# Redesigning a minibinder against a HicB family antitoxin

The target is a type II toxin-antitoxin system HicB family antitoxin from Nocardiopsis, shown here as a sequence that may be one domain of it.

Target sequence: MPPSETLRLTARIWPEEDGFVIQCVENGVTTEGDTYEEALKNIQEAVELYYEDEDVDFDLIHPEAAVVPFAIRLSA

Starting minibinder, the first baseline: SPLRDFLKSPTASAISFLKRKAKKSKDGKAIEEMEEIISQLYEVLAGVKANNPDYSKIEILLRKAARFA

In silico complex, binder last:
């Protein structure tokens, strides 16, 4: 039986209303939870579904990618 | 392809969102409707992964899911 592979992915998580919104940076999958721990569980399940039954193309996963803040002007 | 990945993300997100909404709902008719949408979302997601996307059905299902937001 071949060994399982573990993907290292990045989530960003922020509070909204009475819970948390969480998004996988690498593929944009987004979900929610009532607690930090629930949001983590939910994003893991949603992202596992995203990759389920497919060959994962590791070239599309960029573990050394940077998250870079930038600015825009907003009209008054 | 990049387009297939673009379709997978909102579909998987909608499934996760609706599962959470259905679990918290006390409205039996709403639960039934959400479960039906979830079932169809799984089906269209599998189609995308098999390089057989149904673009119109995906759009319809995402619009239906958004009504529960």
């Amino acid at each position: 039986m071949p060994p399982s592979e573990t993907l290292r992915l990045t989530a960003r998580i922020w509070p909204e209303e009475d819970g948390f919104v969480i998004q996988c940076v690498e593929n944009g999958v987004t979900t929610e939870g009532d607690t930090y721990e629930e949001a983590l569980k939910n994003i893991q399940e949603a992202v596992e579904l995203y990759y389920e039954d497919e060959d994962v193309d590791f070239d599309l996963i960029h573990p050394e990618a940077a998250v870079v803040p930038f600015a825009i002007r907003l009209s008054a | 392809s990049p387009l297939r990945d673009f379709l997978k993300s909102p579909t998987a997100s909608a499934i996760s969102f609706l599962k959470r909404k259905a679990k918290k709902s006390k409205d039996g008719k709403a639960i039934e409707e959400m479960e039906e949408i979830i079932s169809q979302l799984y089906e269209v997601l599998a189609g995308v992964k098999a390089n057989n996307p149904d673009y119109s059905k995906i759009e319809i299902l995402l619009r239906k899911a958004a009504r529960f937001a």

A computational model predicts the interfaces and estimates from them how binding changes; neither the structures nor the outcomes are measured.

1. How does the baseline respond to a mutation from K to H at position 49, in the binder's helix 2? Result: the candidate is expected to be a weaker binder, so K49 stays. In the baseline, K49's side chain hydrogen-bonds to the backbone of the target's L49 and E52 and packs against its E54. The model gives no reliable placement for H49, so its own contacts are unknown. A likely reason is that histidine is shorter than lysine and usually carries less positive charge beside acidic E54.

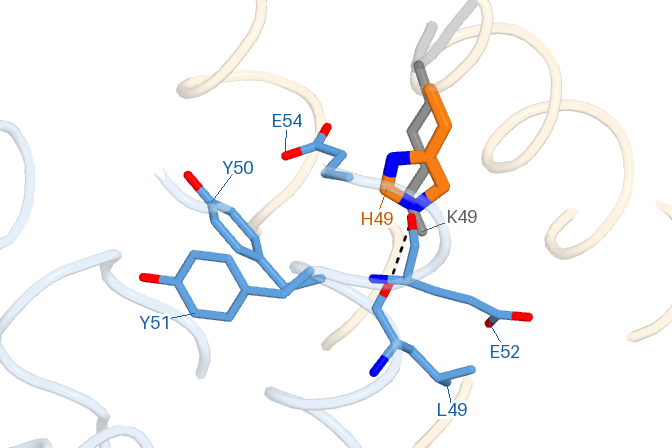
K to H at position 49, with the old side chain in gray, the new one in orange and the target's L49, Y50, Y51, E52 and E54 in blue. Dashes in these pictures mark polar contacts in a single prediction; the discussion ignores those that don't recur across predictions.

2. Two mutations in helix 1 come together: A to S at position 12 and R to K at position 20. What do they do as a pair? Result: the predicted effect is strongly negative, and the baseline keeps A12 and R20. A12 packs on the target's Y50, while R20 packs on E32 and G33 and forms salt bridges with E32 and D34. Neither new residue is placed with confidence. K20 keeps the positive charge, so loss of charge cannot be the explanation there; serine's added polarity against Y50 may matter, but the pair cannot be separated.

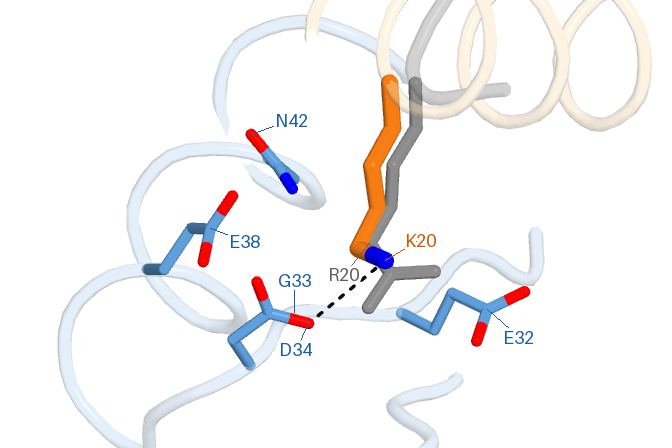
R to K at position 20, beside the target's E32, G33, D34, E38 and N42.

3. What if position 12 alone changes, from A to K? Result: predicted affinity is far lower, and A12 remains in the baseline. This time one mutation accounts for the whole drop. The small A12 side chain packs on the target's Y50, and the model finds no trustworthy position for its replacement. Lysine is much longer and carries a charge, so it probably fits poorly where a small, apolar side chain meets an aromatic ring.

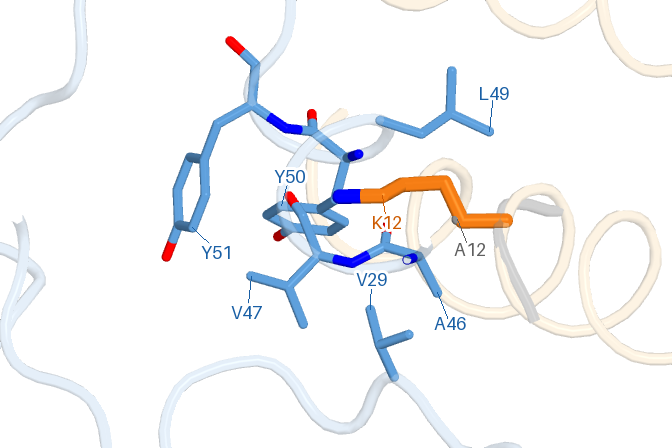
A to K at position 12, laid onto the baseline's pose, with the target's V29, A46, V47, L49, Y50 and Y51.

4. Now one mutation falls in each of two helices: K to E at position 24 in helix 1, and K to T at position 49 in helix 2. Where does that leave the complex? Result: the pair is predicted to destabilize it severely, so both lysines stay. K24 forms a salt bridge with the target's D34, and K49 makes the backbone hydrogen bonds and E54 contact described in trial 1. The new contacts cannot be read with confidence. Glutamate would put a negative charge near acidic D34, a plausible source of repulsion, though the share owed to each mutation is unknown.

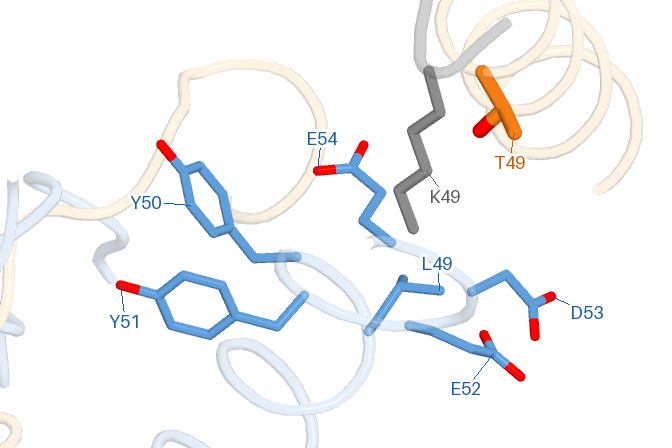
K to T at position 49, laid onto the baseline's pose, near the target's L49, Y50, Y51, E52, D53 and E54.

5. Position 20 comes up again, now alone, changing from R to Y. Is the candidate better or worse than the baseline? Result: it is expected to be a stronger binder, and it becomes the new baseline, carrying Y20 forward. R20's salt bridges with the target's E32 and D34 disappear. In their place, Y20 packs on E32, G33, D34 and E38 and hydrogen-bonds to D34. Nearby, the binder's F17 now packs on E32, K23 gains a salt bridge with E38, and K24 packs on D34. The broad, aromatic side chain with its polar hydroxyl probably suits this mixed surface, even without a charge.

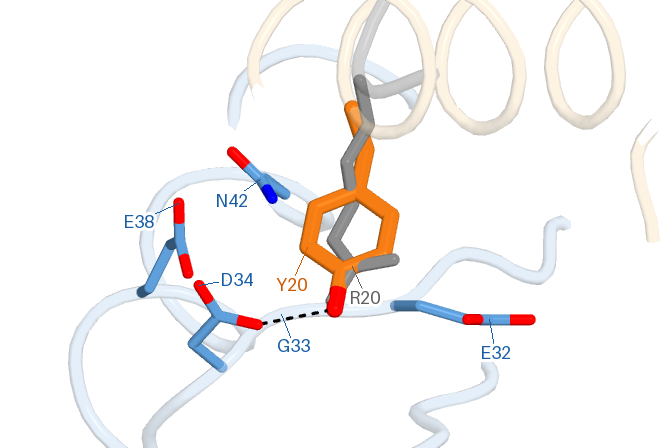
R to Y at position 20, facing the target's E32, G33, D34, E38 and N42.

6. Two more helix 1 positions change together: S to D at position 13 and F to L at position 17. How does the interface take it? Result: the predicted effect is negative, and large; S13 and F17 stay. S13's side chain hydrogen-bonds to the backbone of the target's T30 and packs on that residue, while F17 packs on E32. The model does not settle on a dependable arrangement for the replacements. D13 introduces a negative charge and L17 removes an aromatic ring, and either could contribute, but the pair isolates neither.

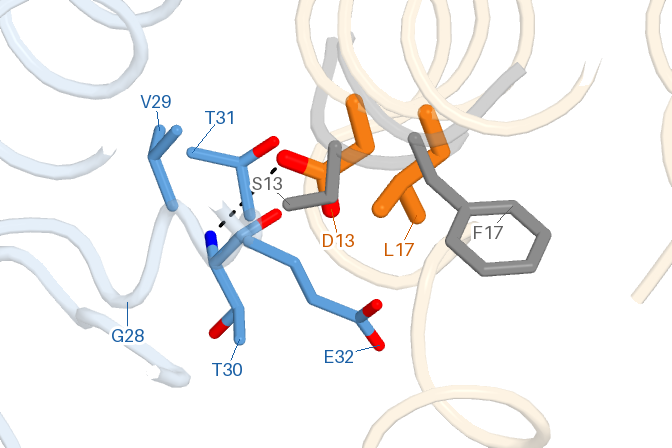
S to D at position 13 and F to L at position 17, with the target's G28, V29, T30, T31 and E32.

7. What follows from D to E at position 5 together with F to Y at position 17, both in helix 1? Result: predicted affinity is lower, so the baseline is unchanged. D5 only grazes the target's Y50, whereas E5 hydrogen-bonds to Y50 and packs on L60. Y17 still packs on E32, as F17 does. On paper the candidate gains contacts and loses none at these two positions, so the contacts do not explain the decline.

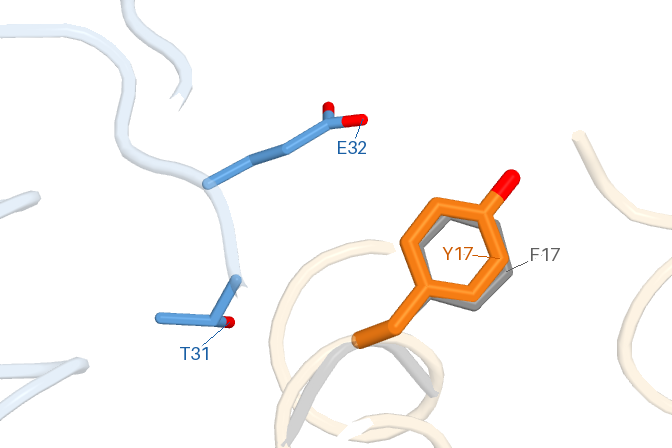
F to Y at position 17, next to the target's T31 and E32.

8. D to N at position 5 in helix 1 joins Y to Q at position 42 in helix 2. Does the pair help or hurt? Result: the candidate is expected to be a weaker binder, and D5 and Y42 remain. N5 gains a hydrogen bond to the target's Y50. Q42, however, has no lasting contact with the target, where Y42 packs on L49, and the binder's F17 also loses its packing on E32. Replacing an aromatic side chain with a polar one beside apolar L49 is a plausible cause, although the mutations are not tested apart.

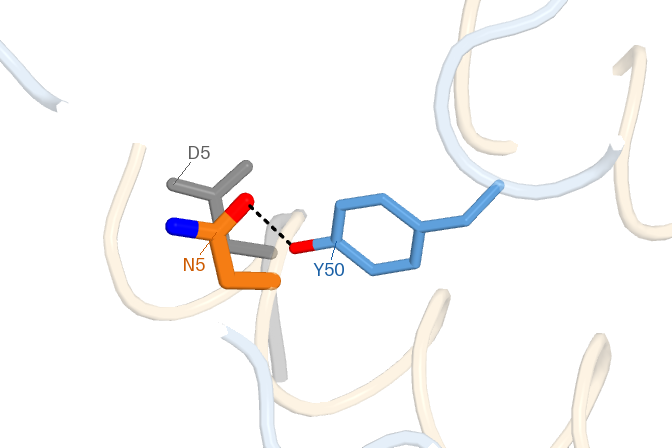
D to N at position 5, with the target's Y50.

9. Consider Y to P at position 20 paired with K to R at position 24, both in helix 1. What becomes of the complex? Result: it is predicted to be heavily destabilized, and the baseline keeps Y20 and K24. Y20 packs on the target's E32, G33, D34 and E38 and hydrogen-bonds to D34; K24 packs on D34 and forms a salt bridge with it. The new contacts are too uncertain to describe. R24 preserves the positive charge, whereas proline tends to disrupt helices, so P20 is the likelier culprit, though this remains an inference.

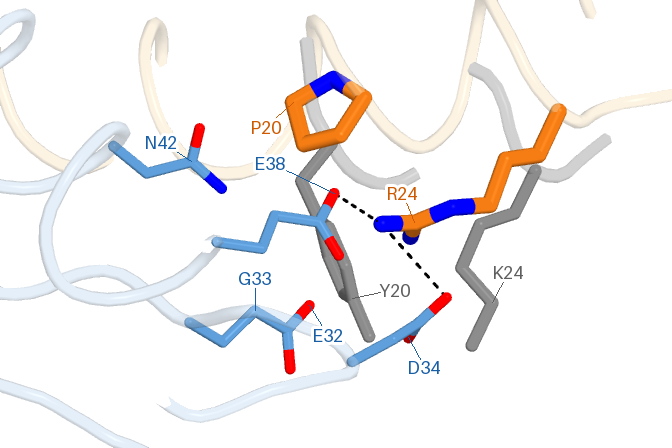
Y to P at position 20 and K to R at position 24, near the target's E32, G33, D34, E38 and N42.

10. Can position 16 in helix 1 change from S to E? Result: predicted affinity falls sharply, and S16 stays in the baseline. With only one mutation present, the loss belongs to this position. S16 hydrogen-bonds to the target's T31, and no convincing placement emerges for E16. Glutamate is larger and negatively charged, which is probably unwelcome on a target surface that also carries acidic residues.

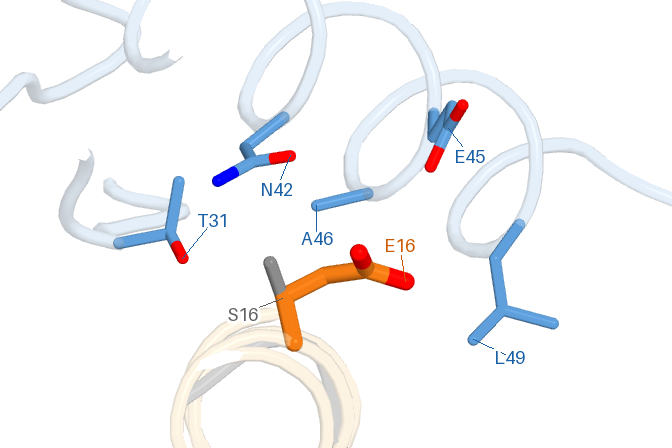
S to E at position 16, laid onto the baseline's pose, with the target's T31, N42, E45, A46 and L49.

11. Position 8, near the start of helix 1, changes from K to M. Which way does the prediction move? Result: hardly at all; predicted affinity is about the same, and the baseline retains K8. K8 packs on the target's Y50 and forms a salt bridge with E54. M8 gives up that salt bridge but packs on both residues, and the binder's K49 gains a hydrogen bond to the backbone of Y50. Apolar packing and the extra bond may roughly offset the lost charge pairing.

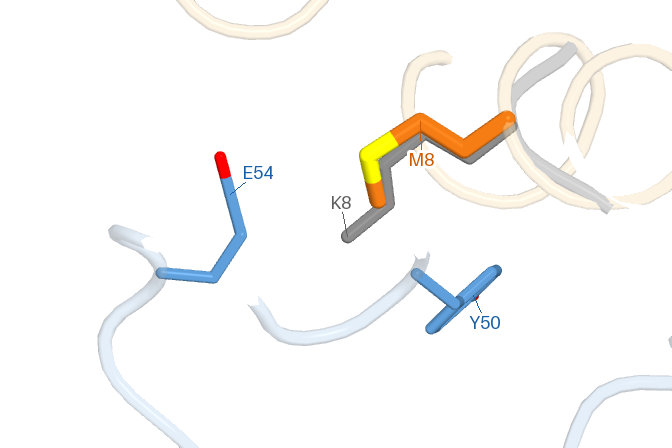
K to M at position 8, beside the target's Y50 and E54.

12. Two tyrosines become histidines: Y to H at position 20 in helix 1 and Y to H at position 42 in helix 2. What is the net effect? Result: there is essentially no predicted change, so both tyrosines stay. H20 keeps the hydrogen bond to the target's D34 and the packing on E32 and G33, but loses the packing on D34 and E38. H42 still packs on L49, and the binder's K21 gains a salt bridge with E32. Histidine is also aromatic and polar, which may be why much of the interface survives.

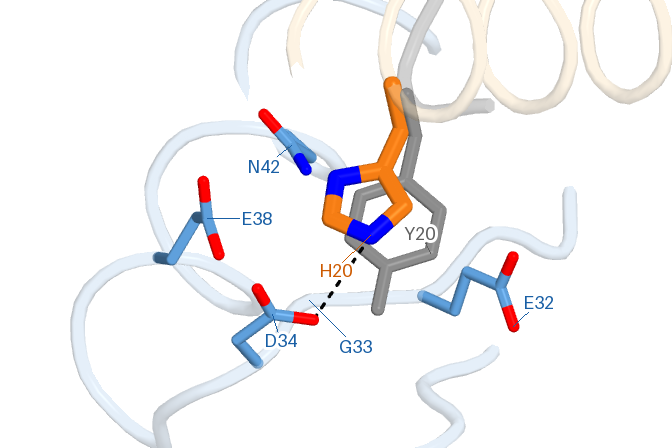
Y to H at position 20, with the target's E32, G33, D34, E38 and N42.

13. K to M at position 8 returns, now with S to A at position 9 in helix 1 and R to G at position 67 in helix 3. How does the trio fare? Result: the combination is predicted to stabilize the complex, and the new baseline carries M8, A9 and G67. M8 packs on the target's Y50 without K8's salt bridge to E54. A9 loses the hydrogen bonds S9 makes to the backbone of N27, G28 and V29, leaving only slight contact there and with Y50. Position 67 has no steady target contact before or after, while K49 gains a hydrogen bond to Y50's backbone. The contacts do not clearly account for the gain, and no single mutation can claim it.

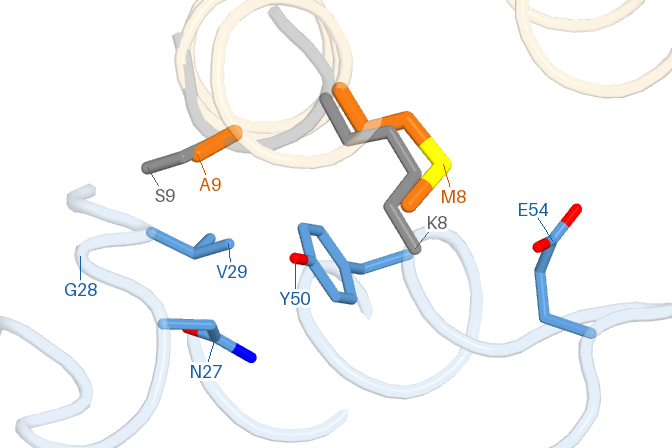
S to A at position 9 and K to M at position 8, near the target's N27, G28, V29, Y50 and E54.

14. A to K at position 12 reappears alongside Y to W at position 20, both in helix 1. Does the new partner alter the picture? Result: the candidate is expected to be a far weaker binder, and A12 and Y20 are kept. A12 lightly touches the target's A46, L49 and Y50, while Y20 packs on E32, G33 and D34 and hydrogen-bonds to D34. Neither replacement has a dependable pose. Since K12 alone brings a large predicted loss in trial 3, its size and charge are probably enough to explain this one, which leaves W20 unjudged.

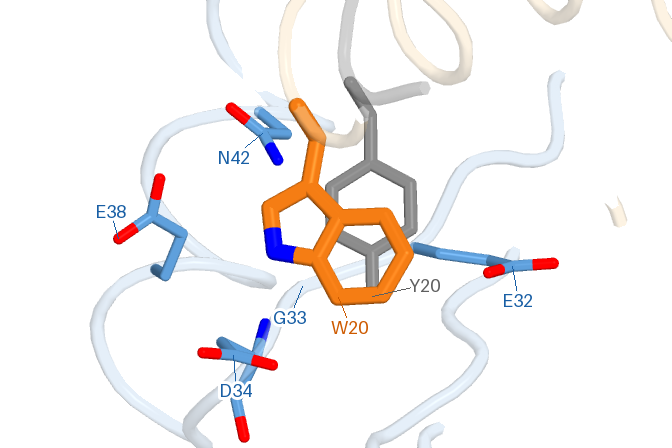
Y to W at position 20, beside the target's E32, G33, D34, E38 and N42.

15. Three mutations now sit along helix 1: F to W at position 17, K to R at position 23 and K to L at position 24. What do they do together? Result: the predicted effect is negative, and the baseline is unchanged. W17 still packs on the target's E32 and adds a hydrogen bond to it, and R23 keeps K23's salt bridge with E38. L24 merely brushes D34, where K24 packs and forms a salt bridge. Losing the positive charge opposite D34 is the clearest deficit, though the trial does not isolate it.

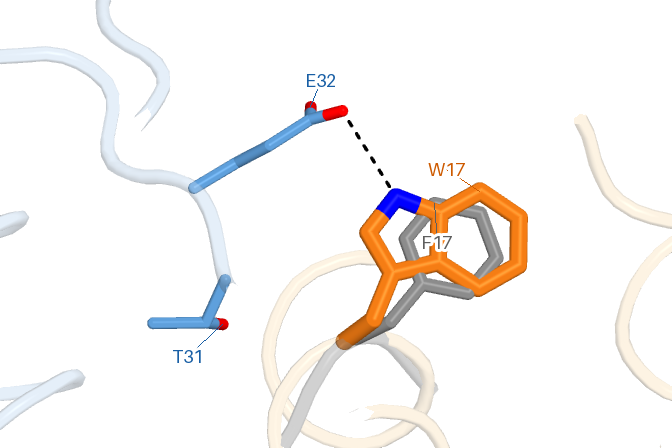
F to W at position 17, with the target's T31 and E32.

16. P to A at position 10 in helix 1 is paired with R to E at position 63 in helix 3. Can such a pair shift the prediction? Result: yes, upward; predicted affinity is higher, and A10 and E63 join the baseline. Neither position has steady contact with the target, before or after. The one recorded gain is that the binder's A9 now packs on the target's Y50. That small change may contribute, but the contacts do not fully explain the improvement or show which mutation matters.

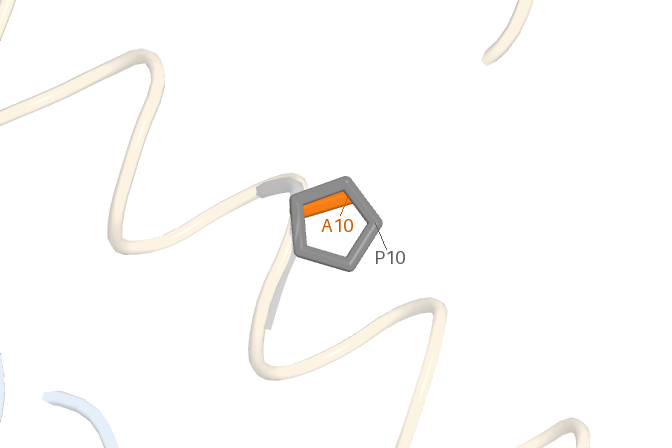
P to A at position 10, where no target residue is close enough to be drawn.

The overall best is the candidate from trial 16, with M8, A9, A10, Y20, E63 and G67. Its predicted affinity is much higher than that of the starting design.

Final design: SPLRDFLMAATASAISFLKYKAKKSKDGKAIEEMEEIISQLYEVLAGVKANNPDYSKIEILLEKAAGFA

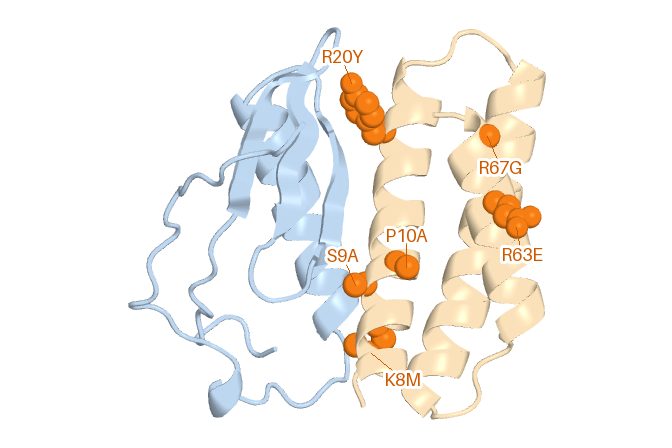
The whole final complex, with the target in pale blue, the binder in pale orange and the side chains that differ from the start as orange spheres.

## What this target wants from a binder

The predictions favor a helix 1 that lays small, apolar and aromatic side chains on the target while keeping positive charge near its acids. Position 12 wants a small, apolar residue against Y50; lysine there is strongly disfavored. Position 16 favors serine, which bonds to T31, over glutamate. S13 bonds to the backbone of T30, but aspartate there is tested only beside another mutation.

At position 20, tyrosine is predicted to beat arginine by meeting E32, G33, D34 and E38 together. Histidine looks tolerable, proline is best avoided, and tryptophan remains unresolved. F17 belongs to the best design, yet its replacements are never tested alone. K23 and K24 offer positive charge to E38 and D34, and the trials that remove the charge at position 24 both do worse, though always in company.

In helix 2, position 49 favors lysine, which reaches the backbone of L49, Y50 and E52 and packs on E54. Position 42 appears to want an aromatic ring against L49, where L45 also packs. At position 8, methionine and lysine look interchangeable when swapped alone. Finally, the gains involving positions 9, 10, 63 and 67 come only from combinations, so they are better treated as leads than as rules.